Mutations in a minibinder against dihydrofolate reductase

The target was dihydrofolate reductase from Planctomycetia, the enzyme that reduces dihydrofolate to tetrahydrofolate. The site was a largely hydrophobic surface formed mainly by helices and loops, with charged residues around its edge.

Target sequence: MSDKVSSVGALTAIVAMTPAGVIGLNGDMPWRLSSDLRRFKKLTLGGVLIMGRKTYDSIGRPLPGRQTVVITRQDEWSADGVHRAKSPEEALEVAAELAGSAKNGAYVVGGAEIYRQLMPSCEKVFLTRVLSQVQGDTHLDLDLSGFDIVEQTRIPASDRDDVPTEFVKLRRKKSVRH

The starting design, a helical minibinder of 76 residues: NEEELEKELIKRRRELFEAARQGDLKAFAKYFKKFKKTLKKLPEEDREEWWMWVAFGFMYNEPPEEIAAIFRKLYN

Predicted structure:
Amino acid sequence: MSDKVSSVGALTAIVAMTPAGVIGLNGDMPWRLSSDLRRFKKLTLGGVLIMGRKTYDSIGRPLPGRQTVVITRQDEWSADGVHRAKSPEEALEVAAELAGSAKNGAYVVGGAEIYRQLMPSCEKVFLTRVLSQVQGDTHLDLDLSGFDIVEQTRIPASDRDDVPTEFVKLRRKKSVRH
Amino acid sequence: NEEELEKELIKRRRELFEAARQGDLKAFAKYFKKFKKTLKKLPEEDREEWWMWVAFGFMYNEPPEEIAAIFRKLYN
């Protein structure tokens, strides 16, 4: 068991999707949610973001005001202003070191494979439920069965939101004896 | 005004994503420059949200490497 997860504080997965798990359609997100973008910034500013290489390559550069850890096995991959990790375990070690100076902790931001590999190490999940019936061609399937909902807030659509959302905070269940 | 500027930015974002979906490198670079130029008309503190909306759109939808390279180069 790595002490690095404990020293980073509560590792949090942060994600937005519809109840059906839709995250994309035709090369884009099929919604505009200005309120969710502002919340993501507020939650993560000053913190550490952990992501896969494909996710990083798709956003093009680090998000300002956050430190970025990118997981890739490619030995020659690098990017300015980014901390590279060769494995999920190394990413947790790097994030723990960085979070020693970070104000808002560490967040797992995808993609799907990185969520799958790091979800067991997450103490929290911040989930935006996008309350849309939109059909998509790109879905995310997260296993949240190990978590309890501890807070849930309905967010009405603002003038720059296409649909209302629900912001859900989940925390890992305590061990239960069988 | 701000409302007209917002409508223009939404149009420019749509043009940008359509060019990316088609793999049209020349159109993508053109529309990226137009989007960036229009965005500079906003106060500095309002620009990041628009960039995040662009970035997150591409995050879930992996554009061709040539498009991603243009995006990275011109984002500066």

The binder's third helix laid M52, W53, F56 and Y60 across target I23, M29, L37 and F40, with the first and fourth helices adding flanking contacts. All structures here were predicted, and every outcome was computed from their interfaces rather than measured. Each design was made from the best one so far, the baseline, and compared with it.

The first design, E49Q, came out behind in the prediction. On the third helix, the glutamate had formed a salt bridge with target R38 and touched S34 and L37. Glutamine reached only S34, so the missing charge probably mattered.

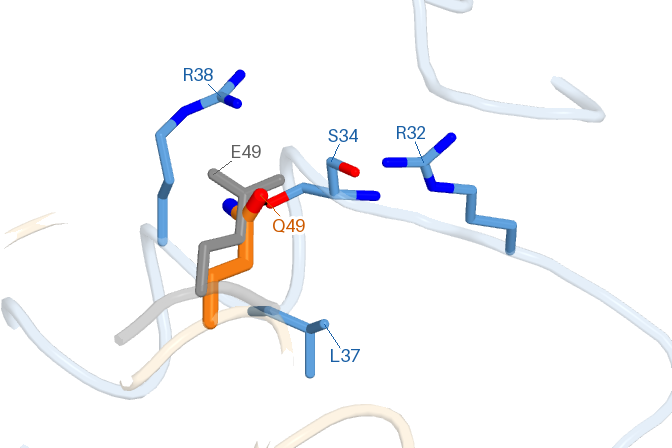
E49Q beside target S34, L37 and R38, with the old side chain in gray, the new one in orange and target residues in blue. Dashes in these pictures mark polar contacts in a single prediction; some don't hold up in repeat predictions, and the text doesn't count them.

E48A+Y60R was predicted to be severely damaging. Binder E48 had paired with target K41 and R66, while Y60 had rested against target I23 and M29. The mutant could not be placed reliably on the target, leaving its contacts and each mutation's share of the loss unknown.

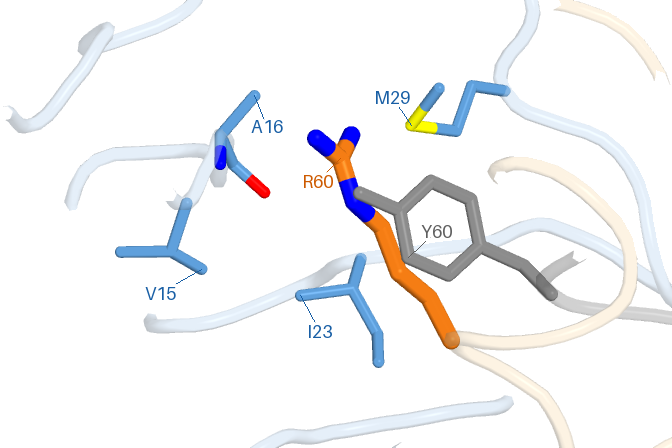
Y60R with target V15, A16, I23 and M29.

R13V was much less likely to bind, by the model. The arginine had tied the first helix to target D28 through a salt bridge, which a short, neutral valine cannot make. Binder N61 also stopped packing against D28, suggesting that the bridge helped seat the binder on this loop.

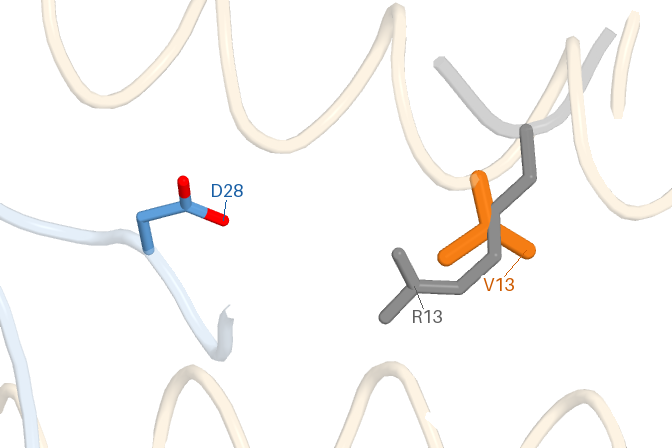
R13V with target D28.

Y60Q was predicted to be tolerated, with no gain, so tyrosine stayed. Glutamine still lay against target I23 but no longer reached M29. Apparently this position did not require a ring.

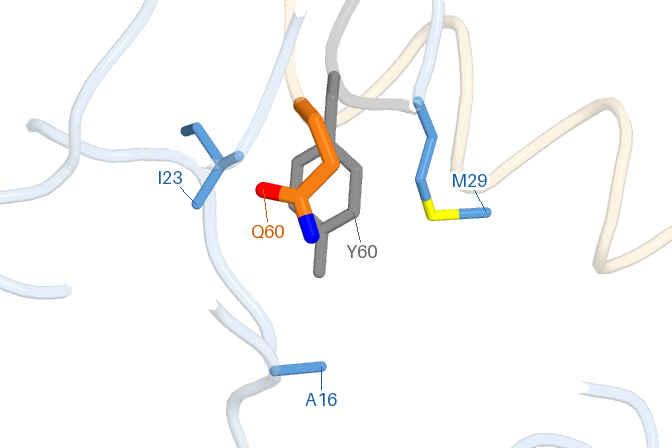
Y60Q with target A16, I23 and M29.

E62D+F71V came out ahead in the prediction and became the baseline. In the loop after the third helix, aspartate turned a glancing contact with target K54 into a salt bridge. On the fourth helix, valine gave up the phenylalanine's packing against target I59 and G60, while binder W51 and M52 settled against I59, the methionine leaving target L37 and F40. Either the charge pair or the repacking could explain the gain.

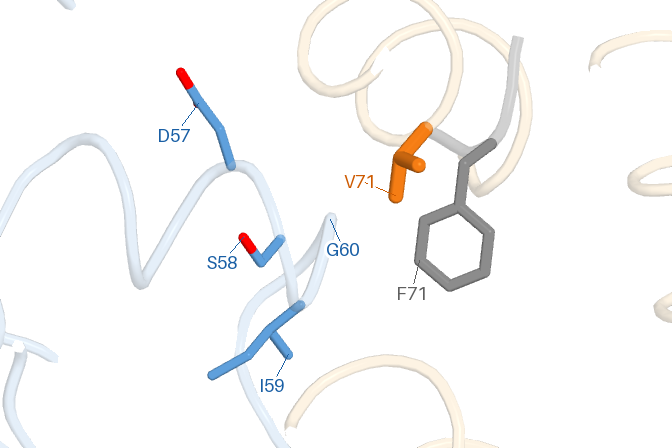
F71V with target D57, S58, I59 and G60.

E48L+F58M fell far behind in the prediction. Leucine still touched target K41 but lost the salt bridge to R66, and binder M52 shifted back off target I59. Binder position 58 only grazed target S58 before and after, so the lost charge is the likelier cause, though it was not tested alone.

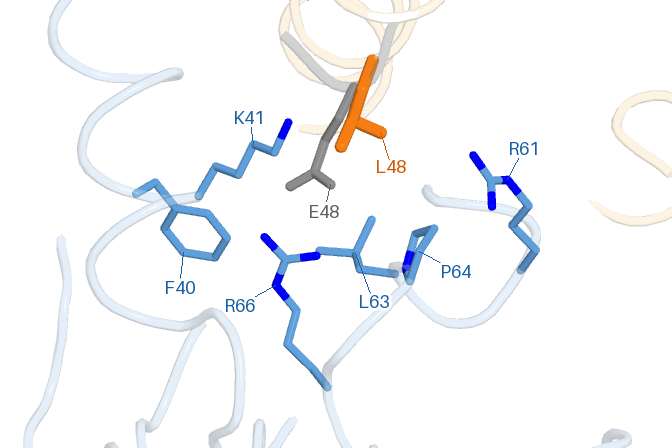
E48L with target K41, L63 and R66.

G57D was predicted to be strongly damaging. This third-helix glycine had sat close to target G27, D28 and M29. Aspartate found no stable partner, and neighbouring binder F56 lost its contact with M29. A carboxylate so near target D28 may have been repelled.

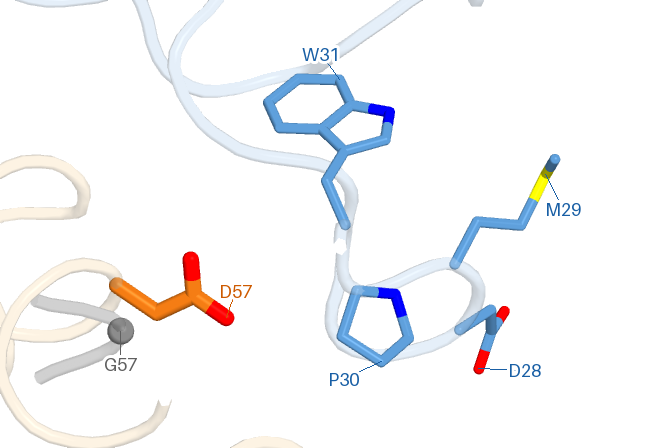
G57D with target D28, M29, P30 and W31.

M59A was predicted to be advantageous and was carried forward. Both side chains, near the end of the third helix, lay against target T55, so the contacts do not explain the gain. Perhaps the smaller one fitted more easily.

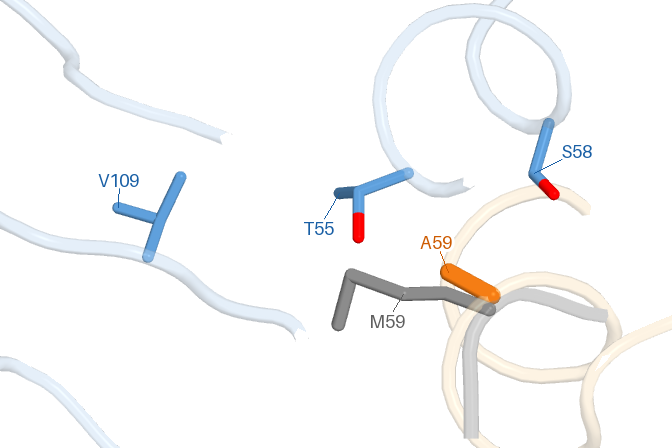
M59A with target T55, S58 and V109.

A59E made the design less likely to bind, by the model. Glutamate added a hydrogen bond to target T55 and a backbone one to S58, but binder E49 and N61 lost contacts elsewhere. The new bonds may not have repaid the cost of fitting a larger, charged group here.

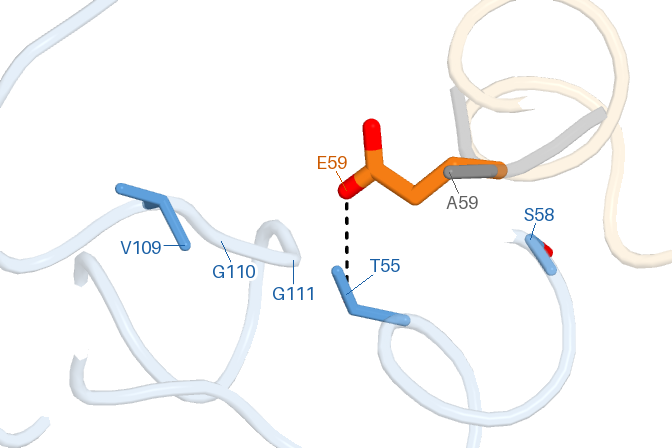
A59E with target T55, S58 and V109.

F17L+N61T came out far behind in the prediction. On the first helix, leucine preserved the phenylalanine's contact with target D28. In the binder's loop, asparagine had hydrogen-bonded to target T138 and the backbone of D28, whereas threonine merely touched G24, G27 and T138. Losing those bonds is a plausible cause, although F17L may have contributed.

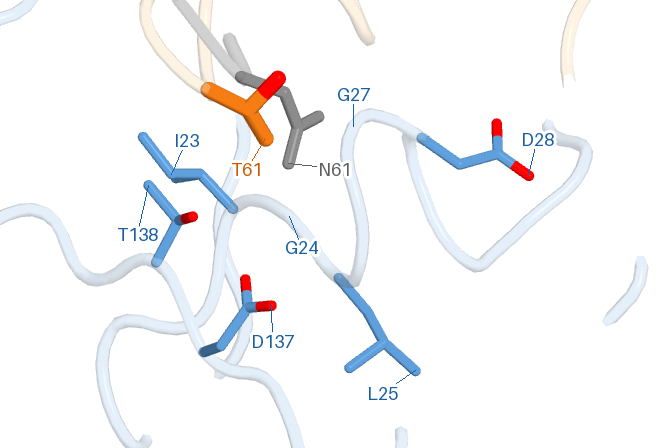
N61T with target G24, G27, D28 and T138.

With M52Y, the model made binding much less likely. Methionine had nestled against target I59 and L63. Tyrosine kept L63, traded I59 for L37 and hydrogen-bonded to R66, but binder W51, F56 and N61 all lost interactions. The rigid ring probably disturbed a fit that the flexible chain had allowed.

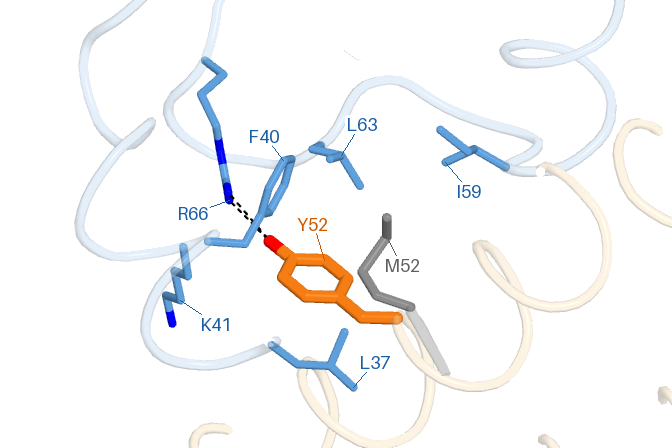
M52Y with target L37, I59, L63 and R66.

R72D was predicted to be damaging. From the fourth helix, arginine had paired with target D57, leaned on W77 and hydrogen-bonded to the backbone of S78. Aspartate lost all of this and put a negative charge beside D57, presumably turning attraction into repulsion.

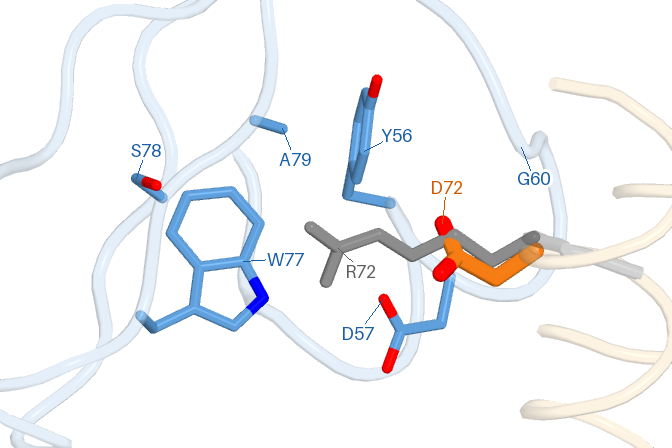
R72D with target D57, W77 and S78.

A59F+E65D trailed the baseline in the prediction. Phenylalanine, for all its bulk, touched only target T55, as alanine had. On the fourth helix, the shorter aspartate lost the glutamate's salt bridges to target R53 and K54. Crowding, lost reach or both could have been responsible.

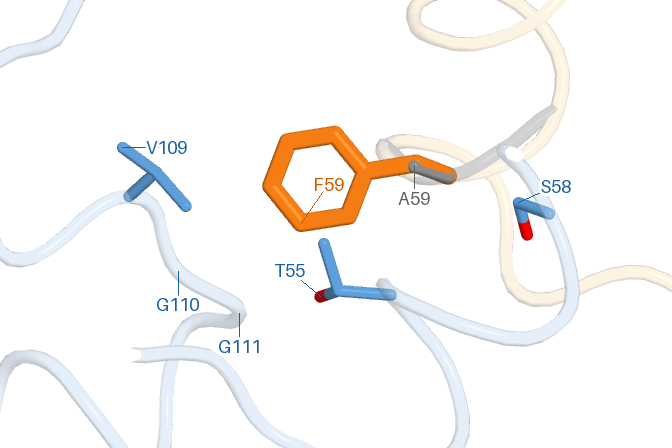
A59F with target T55, S58 and V109.

Y75A was more likely to bind, by the model, and joined the baseline. At the end of the fourth helix, alanine kept the tyrosine's contacts with target G60 and R61 and added a backbone hydrogen bond to R61. Binder W51 also reached R61, and binder R72 met target Y56. Removing the ring may have let the helix approach more closely.

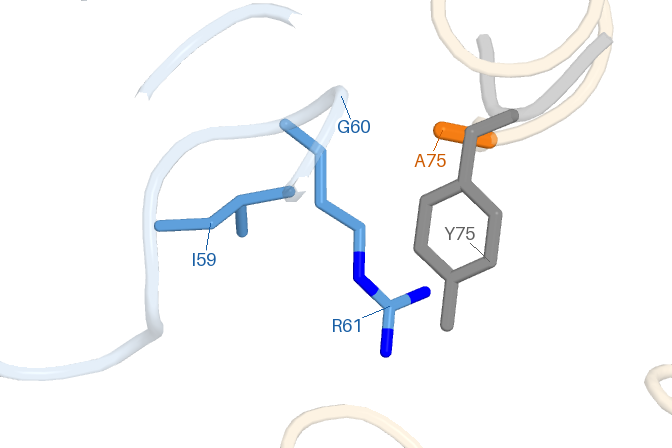
Y75A with target I59, G60 and R61.

L16V+W53Y came out level in the prediction and was not kept. Binder position 16, on the first helix, had no lasting target contact in either form. Tyrosine preserved the tryptophan's packing against target R32 and L37, lost its hydrogen bond to the W31 backbone and gained M29, seemingly an even exchange.

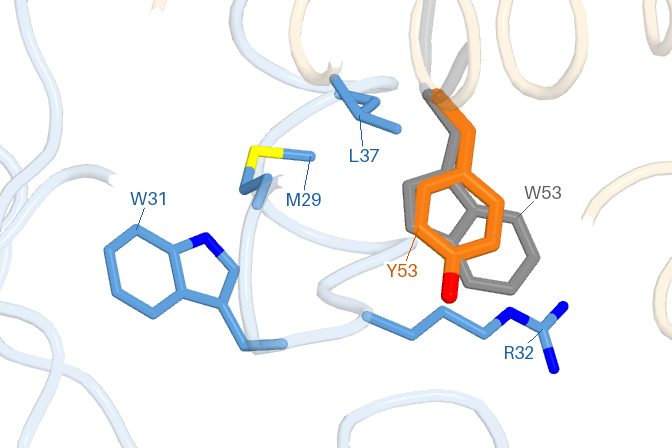
W53Y with target M29, W31, R32 and L37.

G57S+A68I was predicted to be advantageous, and both mutations were kept. Where glycine had hardly made contact, serine hydrogen-bonded to target D28 and touched M29; unlike the earlier aspartate, it offered that acid a neutral donor. On the fourth helix, alanine had only brushed target D57, while isoleucine covered K54, D57 and S58. Binder Y60 also gained hydrogen bonds to target Y115 and the V109 backbone. The credit cannot be divided between the two mutations.

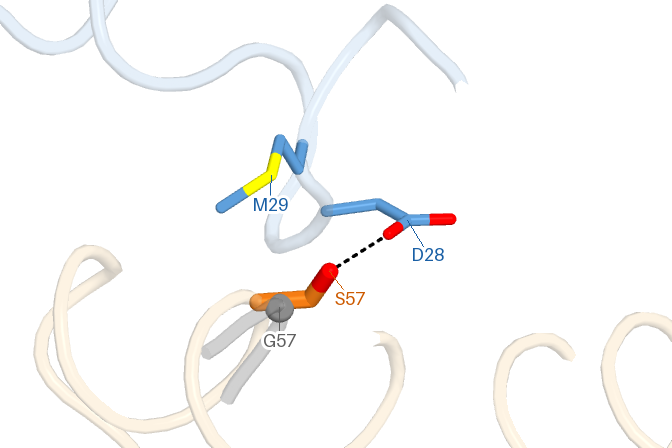
G57S with target D28 and M29.

R21L was predicted to be tolerated and left the baseline unchanged. The first-helix arginine had lain against target N26 and hydrogen-bonded to its backbone, while leucine scarcely reached it. That contact seems to have contributed little.

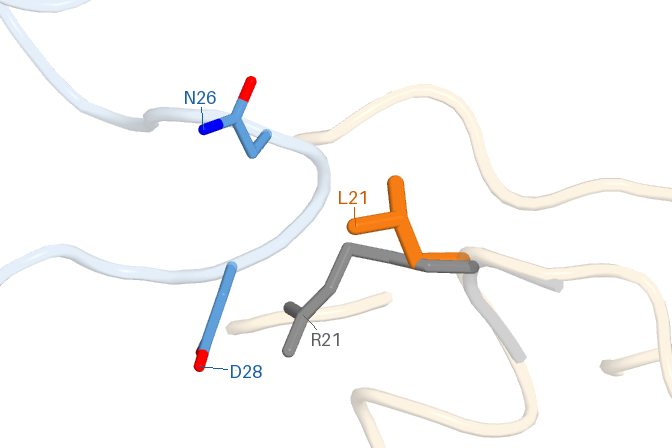
R21L with target N26 and D28.

The best design overall was G57S+M59A+E62D+A68I+F71V+Y75A, which came out far ahead of the start in the prediction and had a confidently modelled interface.

Final sequence: NEEELEKELIKRRRELFEAARQGDLKAFAKYFKKFKKTLKKLPEEDREEWWMWVAFSFAYNDPPEEIIAIVRKLAN

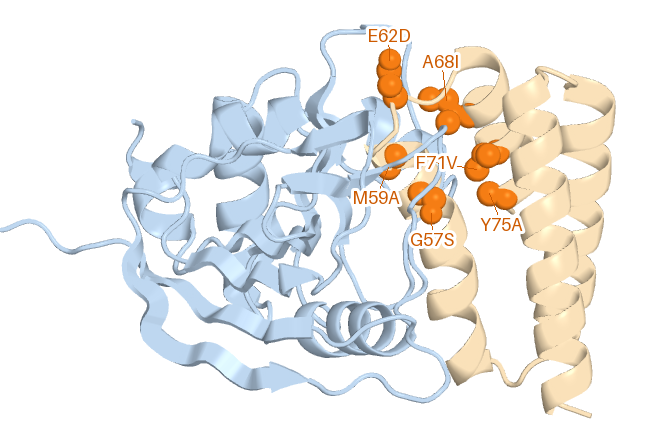
The final complex, with the target in pale blue, the binder in pale orange and side chains that differ from the start as orange spheres.

Against this target, the predictions favor a hydrophobic third helix surrounded by well-matched charges. At its centre they favor a flexible methionine at binder position 52 against target I59 and L63, with tryptophan or tyrosine at 53. Binder F56 covered target L37 and F40 but was never varied. Around the edge, they favor binder R13 and R72 facing target D28 and D57, and binder E49 facing target R38. Binder E48, D62 and E65, opposite target R66, K54 and R53, look useful too, as do the hydrogen bonds of binder N61 and the packing of I68, though that evidence came from paired mutations.

Small side chains are favored elsewhere on the binder: alanine at 59 and 75, and serine or glycine at 57. Positions 21 and 60 allowed some change. The predictions argue against acids at binder positions 57, 59 and 72, a tyrosine ring at 52, and removing the flanking salt bridges, and they suggest that a new hydrogen bond is a poor trade when it unsettles the contacts around it.